# Reading the interface of a minibinder against an OmpA family protein

The starting design is a helical minibinder of 64 residues that rests its second and third helices against an OmpA family protein from Roseobacteraceae.

Target sequence: MIRRKAMTGSLCTATLGLLALLLPIDAAQAQTLSLPANAEMTRELHDASGTYAVPIGPWRDGEVDTFAAEGTVTRQAWRVAGSSLTTLQVINQFADQLSSEGFETLYRCEDAACGGFDFRFALPVLPPPEMFVDLFDYRFIAARQGQGAQARYVTLLVSRSGAATYVQITYVTPGGDAAAPAGGATSTENADDGALVAALRTQGHVVLEDLDFGTGAAALGEGPFASLAALADFLDENPARRIALVGHTDTVGGYQSNLALSRQRAEAVMRRLVAQHGVAADRLEAEGIAYLAPVAPNDTAPGREANRRVEAVLLAHE

Starting binder: MLEELKKYFKEKKWDANEIYQGIVQYLQNPDSKIFKGWTEEEIKEAIKVARELYKEELEERKKR

Here is the predicted structure of the unmutated complex.
């Protein structure tokens, strides 16, 4: 009775396979490049329906020749600390990955051969401190996989500052899928009360981004400062917790002068919390650490600006 | 005009990398304090200075 029906079962299995193709399966595991294990994503931007002008030539006659690619545009900045690799070695490793995945190089250049200053300035490069480009040591690749409306594009901008390698990756994928991994450390936005408290709880520290100090000055501006209000609210809601305020500087000037300045800035923030936000002084500590804990390279003005900061550090329970 | 601004950046010890990175931060991050209060004309002049300093440094590197 059931003896000759086995073939029907096999056909049903094949039919189920075809039905799976009706899902928007979009093998939309977006193509992603492998980065070193110690690489940190510093910034990501995602536009589900965008256009990216892919550079396909150097700066020439006042412009960069581009191809307008449409799709999901994902731009990432990555930082690899403690890297001894040259930009040539890094871009060749990425080029090998792209080639192995079926990407065809559309354009490749380095610093002056790209057009130097003008090429770099014409590109939509993510800002410092998240991304850094040395005008005299950067390399670029644009690559494409496939053809027509289904083509995928990748651009790479590789540079370095000191012992760190910086890579910007732009993916353009058809059909709206994100190309980027969600991982990596990202900059914390500190103007939002919820974001500040979340960073404090999850990372143990947070930068107080909205504070205003004059250049070389220890005096805190007038305010109001949303970060300080958020800290006061956190301390009210968590009566057993204490916060250290830690001042930081760039490397301009001597260590002892920067140590004093950074401590004075932390003390000014502490005084503001006590005087205007009603925080008990025994809930707070103020310390200076000078330039010993940078968040960005000190060899650029934007990096030095990022390093001139005060952080809140969540102290352990008694 | 260019010479005055070039002198200004030399006093701050900014080279082409630092000037252009500051301009990029200014243009892409409206909350940035770098170049705060500068007019559009001053920013355009800073771009010209950065390009000039880039060319000078490029020539110096060719001699090395």

The binder's second helix follows a target loop running from Val125 to Phe136, while its third helix covers the target's Phe117 and Phe136. Every structure and binding effect described here is predicted by computation, not measured. Each mutant is made from the best binder so far, called the reference, and compared with it.

## The edge of the second helix

What happens on changing glutamate 18 to methionine, where the glutamate leans on the target's Thr300? Predicted affinity stays about the same, and the reference stands. The binder shifts, Met18 finds no lasting partner, and the binder's Val24 gains contact with target Pro128. The glutamate's contact appears dispensable.

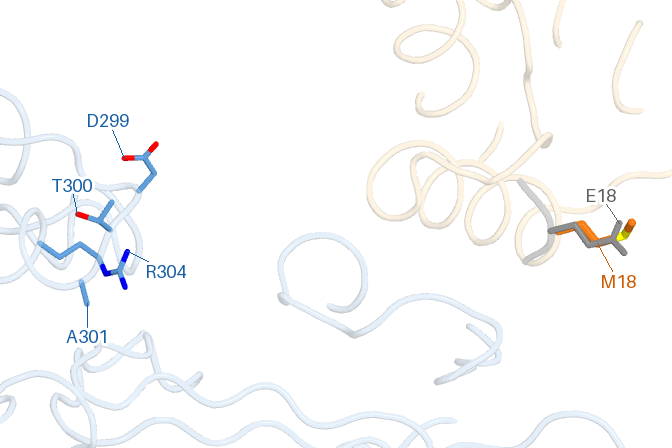
Glutamate 18 to methionine is shown near target Thr300 and Ala301, with the old side chain gray, the new one orange and target residues blue. The close-ups each come from a single predicted structure, whose polar contacts are dashed; some don't hold up in repeat predictions, and the text doesn't count them.

## The helices facing Phe117 and the target loop

In the third helix, Arg51 lies against target Phe117 and forms a salt bridge with Asp118, while Arg61 rests on target Phe136. What follows from changing arginine 51 to tyrosine and arginine 61 to phenylalanine? The mutant is predicted to bind far worse and is dropped. It has no reliable placement on the target. Losing the charge pair is a plausible cause, although this mutant cannot separate the two mutations.

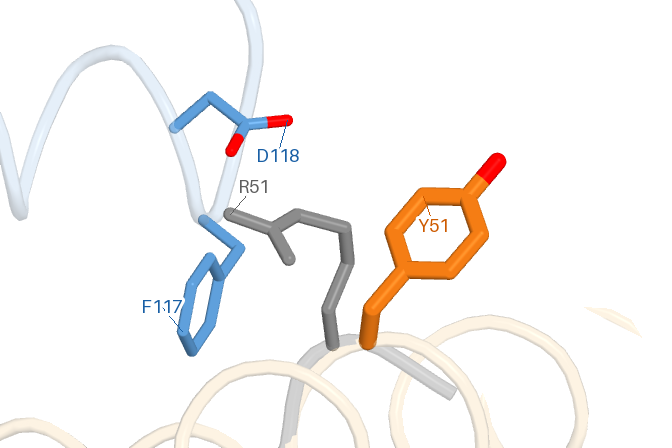
Arginine 51 to tyrosine is laid onto the reference pose beside target Phe117 and Asp118.

The same helix also meets target Phe136 through Leu58. How does shortening leucine 58 to alanine affect the design? Expected affinity is essentially unchanged, so leucine stays. Ala58 only grazes the ring, which suggests that close packing from this position adds little.

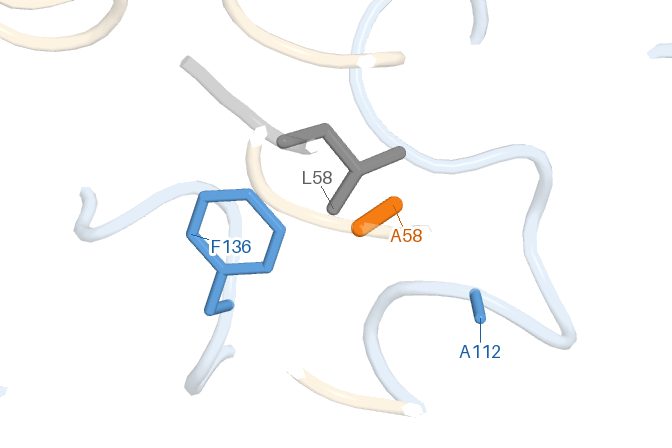
Leucine 58 to alanine appears with target Ala112 and Phe136.

What about arginine 51 to leucine alone, at the contact with target Phe117 and Asp118? Predicted affinity decreases sharply, and arginine is retained. No trustworthy pose emerges. Leucine could offer the ring a nonpolar surface, but it has neither the reach nor the positive charge to pair with aspartate, and these are probably what the site needs.

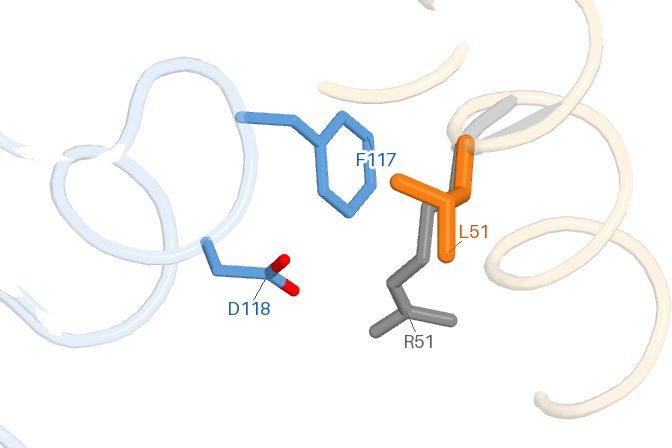
Arginine 51 to leucine is placed on the reference pose next to target Phe117 and Asp118.

Ala16 in the second helix just brushes target Leu135, and Glu57 in the third lies against target Phe136. What comes of changing alanine 16 to arginine and glutamate 57 to aspartate? The pair is expected to reduce affinity and is set aside. Asp57 still reaches Phe136, but Arg16 has no stable contact. Next door, the binder's Asn17 loses its packing on target Asp134 and its hydrogen bonds to Asp134 and the Leu135 backbone. That loss may explain the decline, whichever mutation causes it.

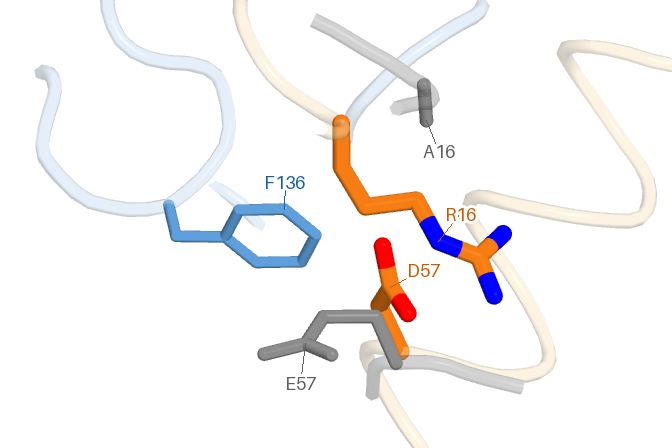
Glutamate 57 to aspartate and alanine 16 to arginine are shown with target Phe136, the old binder laid onto the new pose.

The binder's Tyr54 spans target Gly116, Phe117, Leu135 and Phe136, one turn from the Arg51 salt bridge. How does the design respond to arginine 51 to tryptophan with tyrosine 54 to asparagine? It is predicted to bind much worse, and neither mutation is kept. The complex cannot be modelled with confidence. Asparagine gives up a broad aromatic surface, but every replacement of Arg51 has fared badly, so the cost at position 54 is unknown.

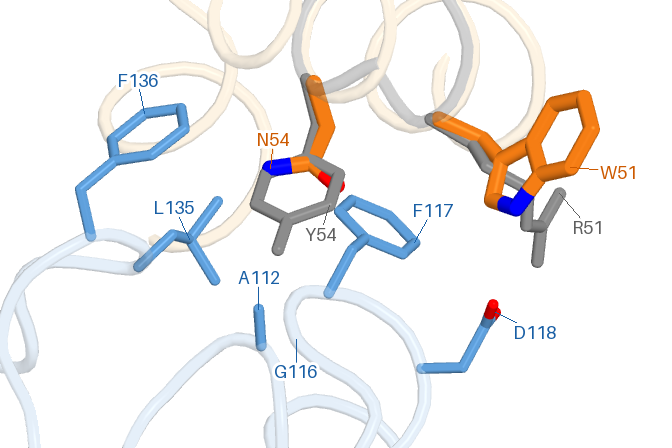
Tyrosine 54 to asparagine and arginine 51 to tryptophan are overlaid on the reference pose near target Phe117, Asp118, Leu135 and Phe136.

In the second helix, Gln28 hydrogen bonds to the backbone of target Val125 and touches Pro127. What if glutamine 28 to methionine is combined with leucine 58 to valine, at the contact with target Phe136? Predicted affinity decreases, leaving the reference in place. In a shifted pose, Met28 keeps the proline contact but lacks the hydrogen bond. Val58 loses hold of Phe136, which the binder's Asn17 now touches. Since alanine is tolerated at 58, the missing hydrogen bond is the likelier cause, though valine also suits helices less well.

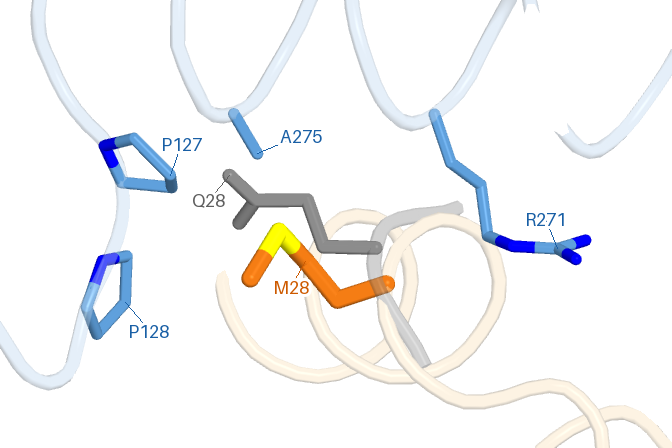
Glutamine 28 to methionine is drawn with target Pro127 and Pro128, the old binder laid onto the new pose.

The binder's Gln21 sits among target Pro128, Phe132 and Pro302 and hydrogen bonds to the Val133 backbone. What is the effect of glutamine 21 to tyrosine, together with tyrosine 54 to phenylalanine over target Phe117 and Leu135? These mutations are expected to reduce affinity greatly and are discarded. No dependable pose remains to inspect. A bulky ring at 21 may crowd the loop and forfeit the backbone bond, but the lost hydroxyl at 54 could also matter.

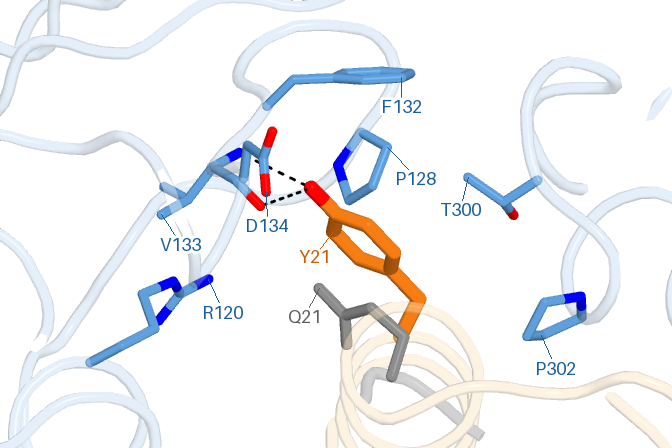
Glutamine 21 to tyrosine is shown among target Pro128, Phe132, Val133 and Pro302.

The binder's Glu57 and Arg61 both touch target Phe136. What results from glutamate 57 to aspartate and arginine 61 to lysine, which preserve both charges? This mutant is predicted to bind worse and is not carried forward. Both shorter side chains still meet Phe136, yet the binder's Tyr20 loses contact with target Phe117. The local contacts do not explain the result. Asp57 occurs in both this mutant and the Arg16 one, but is never tested alone.

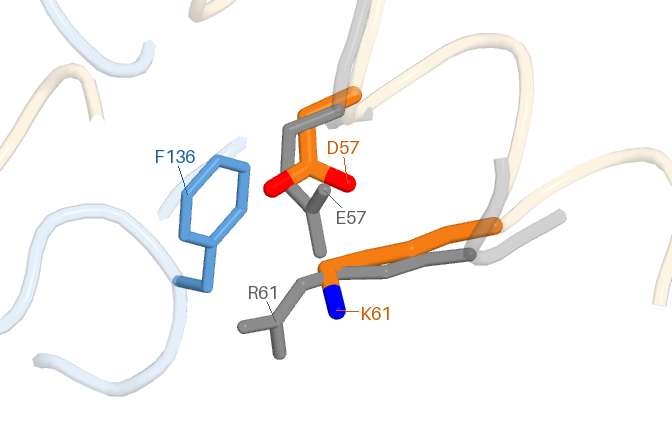
Glutamate 57 to aspartate and arginine 61 to lysine appear beside target Phe136.

## The second helix and the loop beyond it

The binder's Tyr20 lies against target Phe117, Arg120 and Leu135. What does removing its hydroxyl, by changing tyrosine 20 to phenylalanine, do? Predicted affinity increases greatly, and this mutant becomes the reference. The binder shifts, and Phe20 keeps those partners while adding target Phe121. A plain ring probably suits this largely hydrophobic patch because there is no polar hydroxyl to bury.

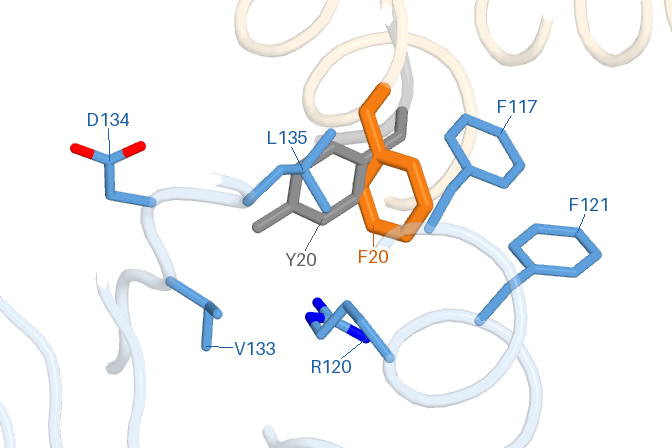
Tyrosine 20 to phenylalanine is shown with target Phe117, Arg120, Phe121 and Leu135.

One turn along, the binder's Ile23 only skims target Phe121. How does isoleucine 23 to methionine fare? It is predicted to bind far worse than the Phe20 reference, so isoleucine stays. The pose moves, Met23 makes no persistent target contact, and the binder's Leu27 comes away from Phe121. Isoleucine may help position its neighbors even though it hardly meets the target itself.

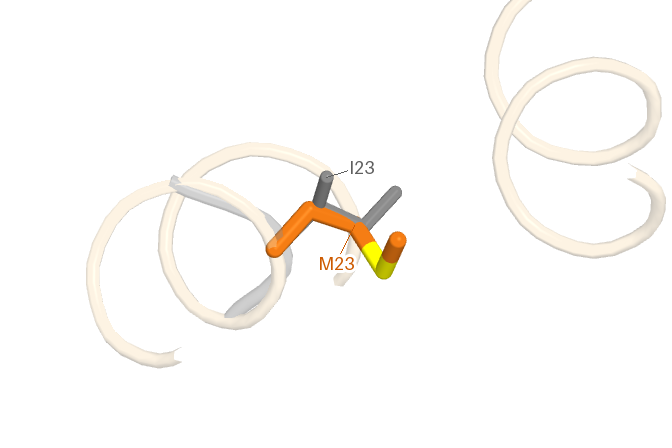
Isoleucine 23 to methionine is shown with the old binder laid onto the new pose and no target residue near enough to draw.

What about isoleucine 34 to valine, at a binder loop position with no consistent target partner? Predicted affinity hardly changes, and the reference is retained. The pose shifts, but Val34 likewise has no steady partner, so the missing methyl group seems to matter little here.

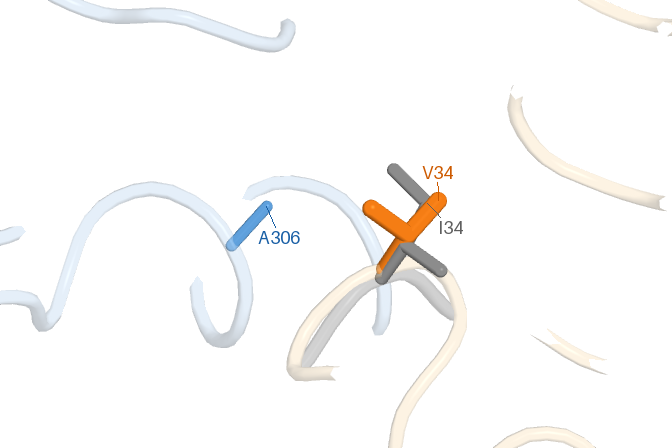
Isoleucine 34 to valine appears near target Ala306, the old binder laid onto the new pose.

In the reference's second helix, Val24 rests on target Pro128, which Gln25 touches only lightly. What happens with valine 24 to glutamine and glutamine 25 to isoleucine? The pair is expected to enhance affinity, and both join Phe20 in a new reference. Gln24 hydrogen bonds to target Arg120 and the backbones of Val125 and Leu126 and touches Pro127, while Ile25 settles on Pro128. As the pose adjusts, the binder's Lys12 forms a salt bridge with target Glu305, and its Trp14 gains contacts with target Ala301 and Pro302. An amide for the loop's backbone and a nonpolar group for its proline seem well matched, but neither mutation can be credited alone.

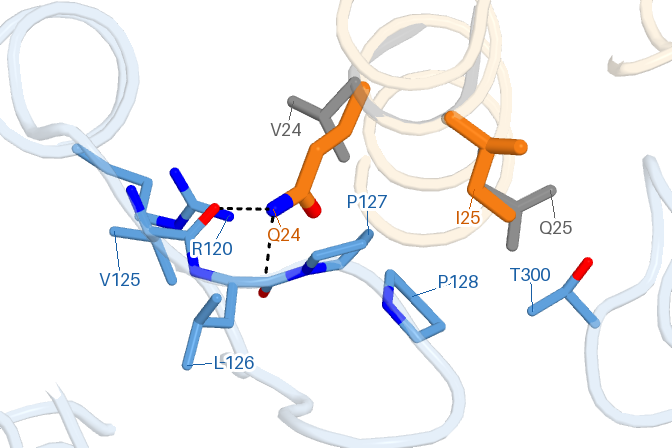
Valine 24 to glutamine and glutamine 25 to isoleucine are drawn with target Arg120 and Val125 through Pro128, the old binder laid onto the new pose.

The binder's Asn17 nestles against target Asp134 and Leu135, hydrogen bonding to the former and to the backbone of the latter. What follows from asparagine 17 to glutamate? Predicted affinity decreases steeply, and the mutation is rejected. Glu17 trades those contacts for a salt bridge with target Arg120. The binder's Ala16 gains target Phe117, but Phe20 loses Phe117 and Leu135, and Trp14 loses Ala301. Glutamate cannot donate hydrogen bonds as an amide does and may be repelled by Asp134, disturbing the packing nearby.

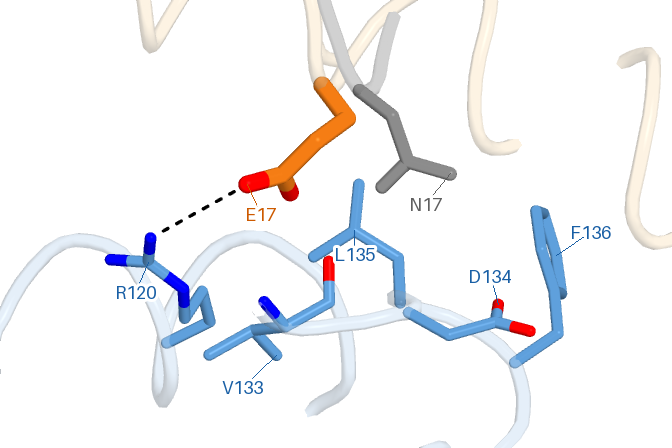
Asparagine 17 to glutamate is shown with target Arg120, Asp134 and Leu135.

## The interface as a whole

The best design carries Phe20, Gln24 and Ile25, has a confidently modelled interface, and is predicted to bind far better than the start.

Final binder: MLEELKKYFKEKKWDANEIFQGIQIYLQNPDSKIFKGWTEEEIKEAIKVARELYKEELEERKKR

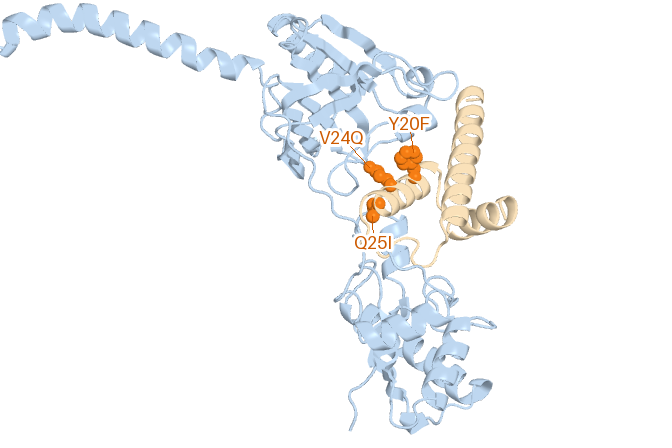
The final complex shows the target in pale blue and the binder in pale orange, with side chains that differ from the start as orange spheres.

The predictions favor a binder that covers the target's Phe117, Phe121 and Leu135 with phenylalanine at 20, with the ring of Tyr54 sharing the patch and isoleucine retained at 23. Around it, they favor arginine at 51 to pair with target Asp118, and neutral amides at 17, 24 and 28 to hydrogen bond with the target loop. Glutamine at 21 and isoleucine at 25 fit against target Pro128, though the evidence for positions 21, 24, 25, 28 and 54 comes only from paired mutations.

Binder positions 18, 34 and 58 tolerate the single mutations tried. The predictions argue against uncharged replacements for Arg51, glutamate at 17, methionine at 23, and shortening 57 and 61 together.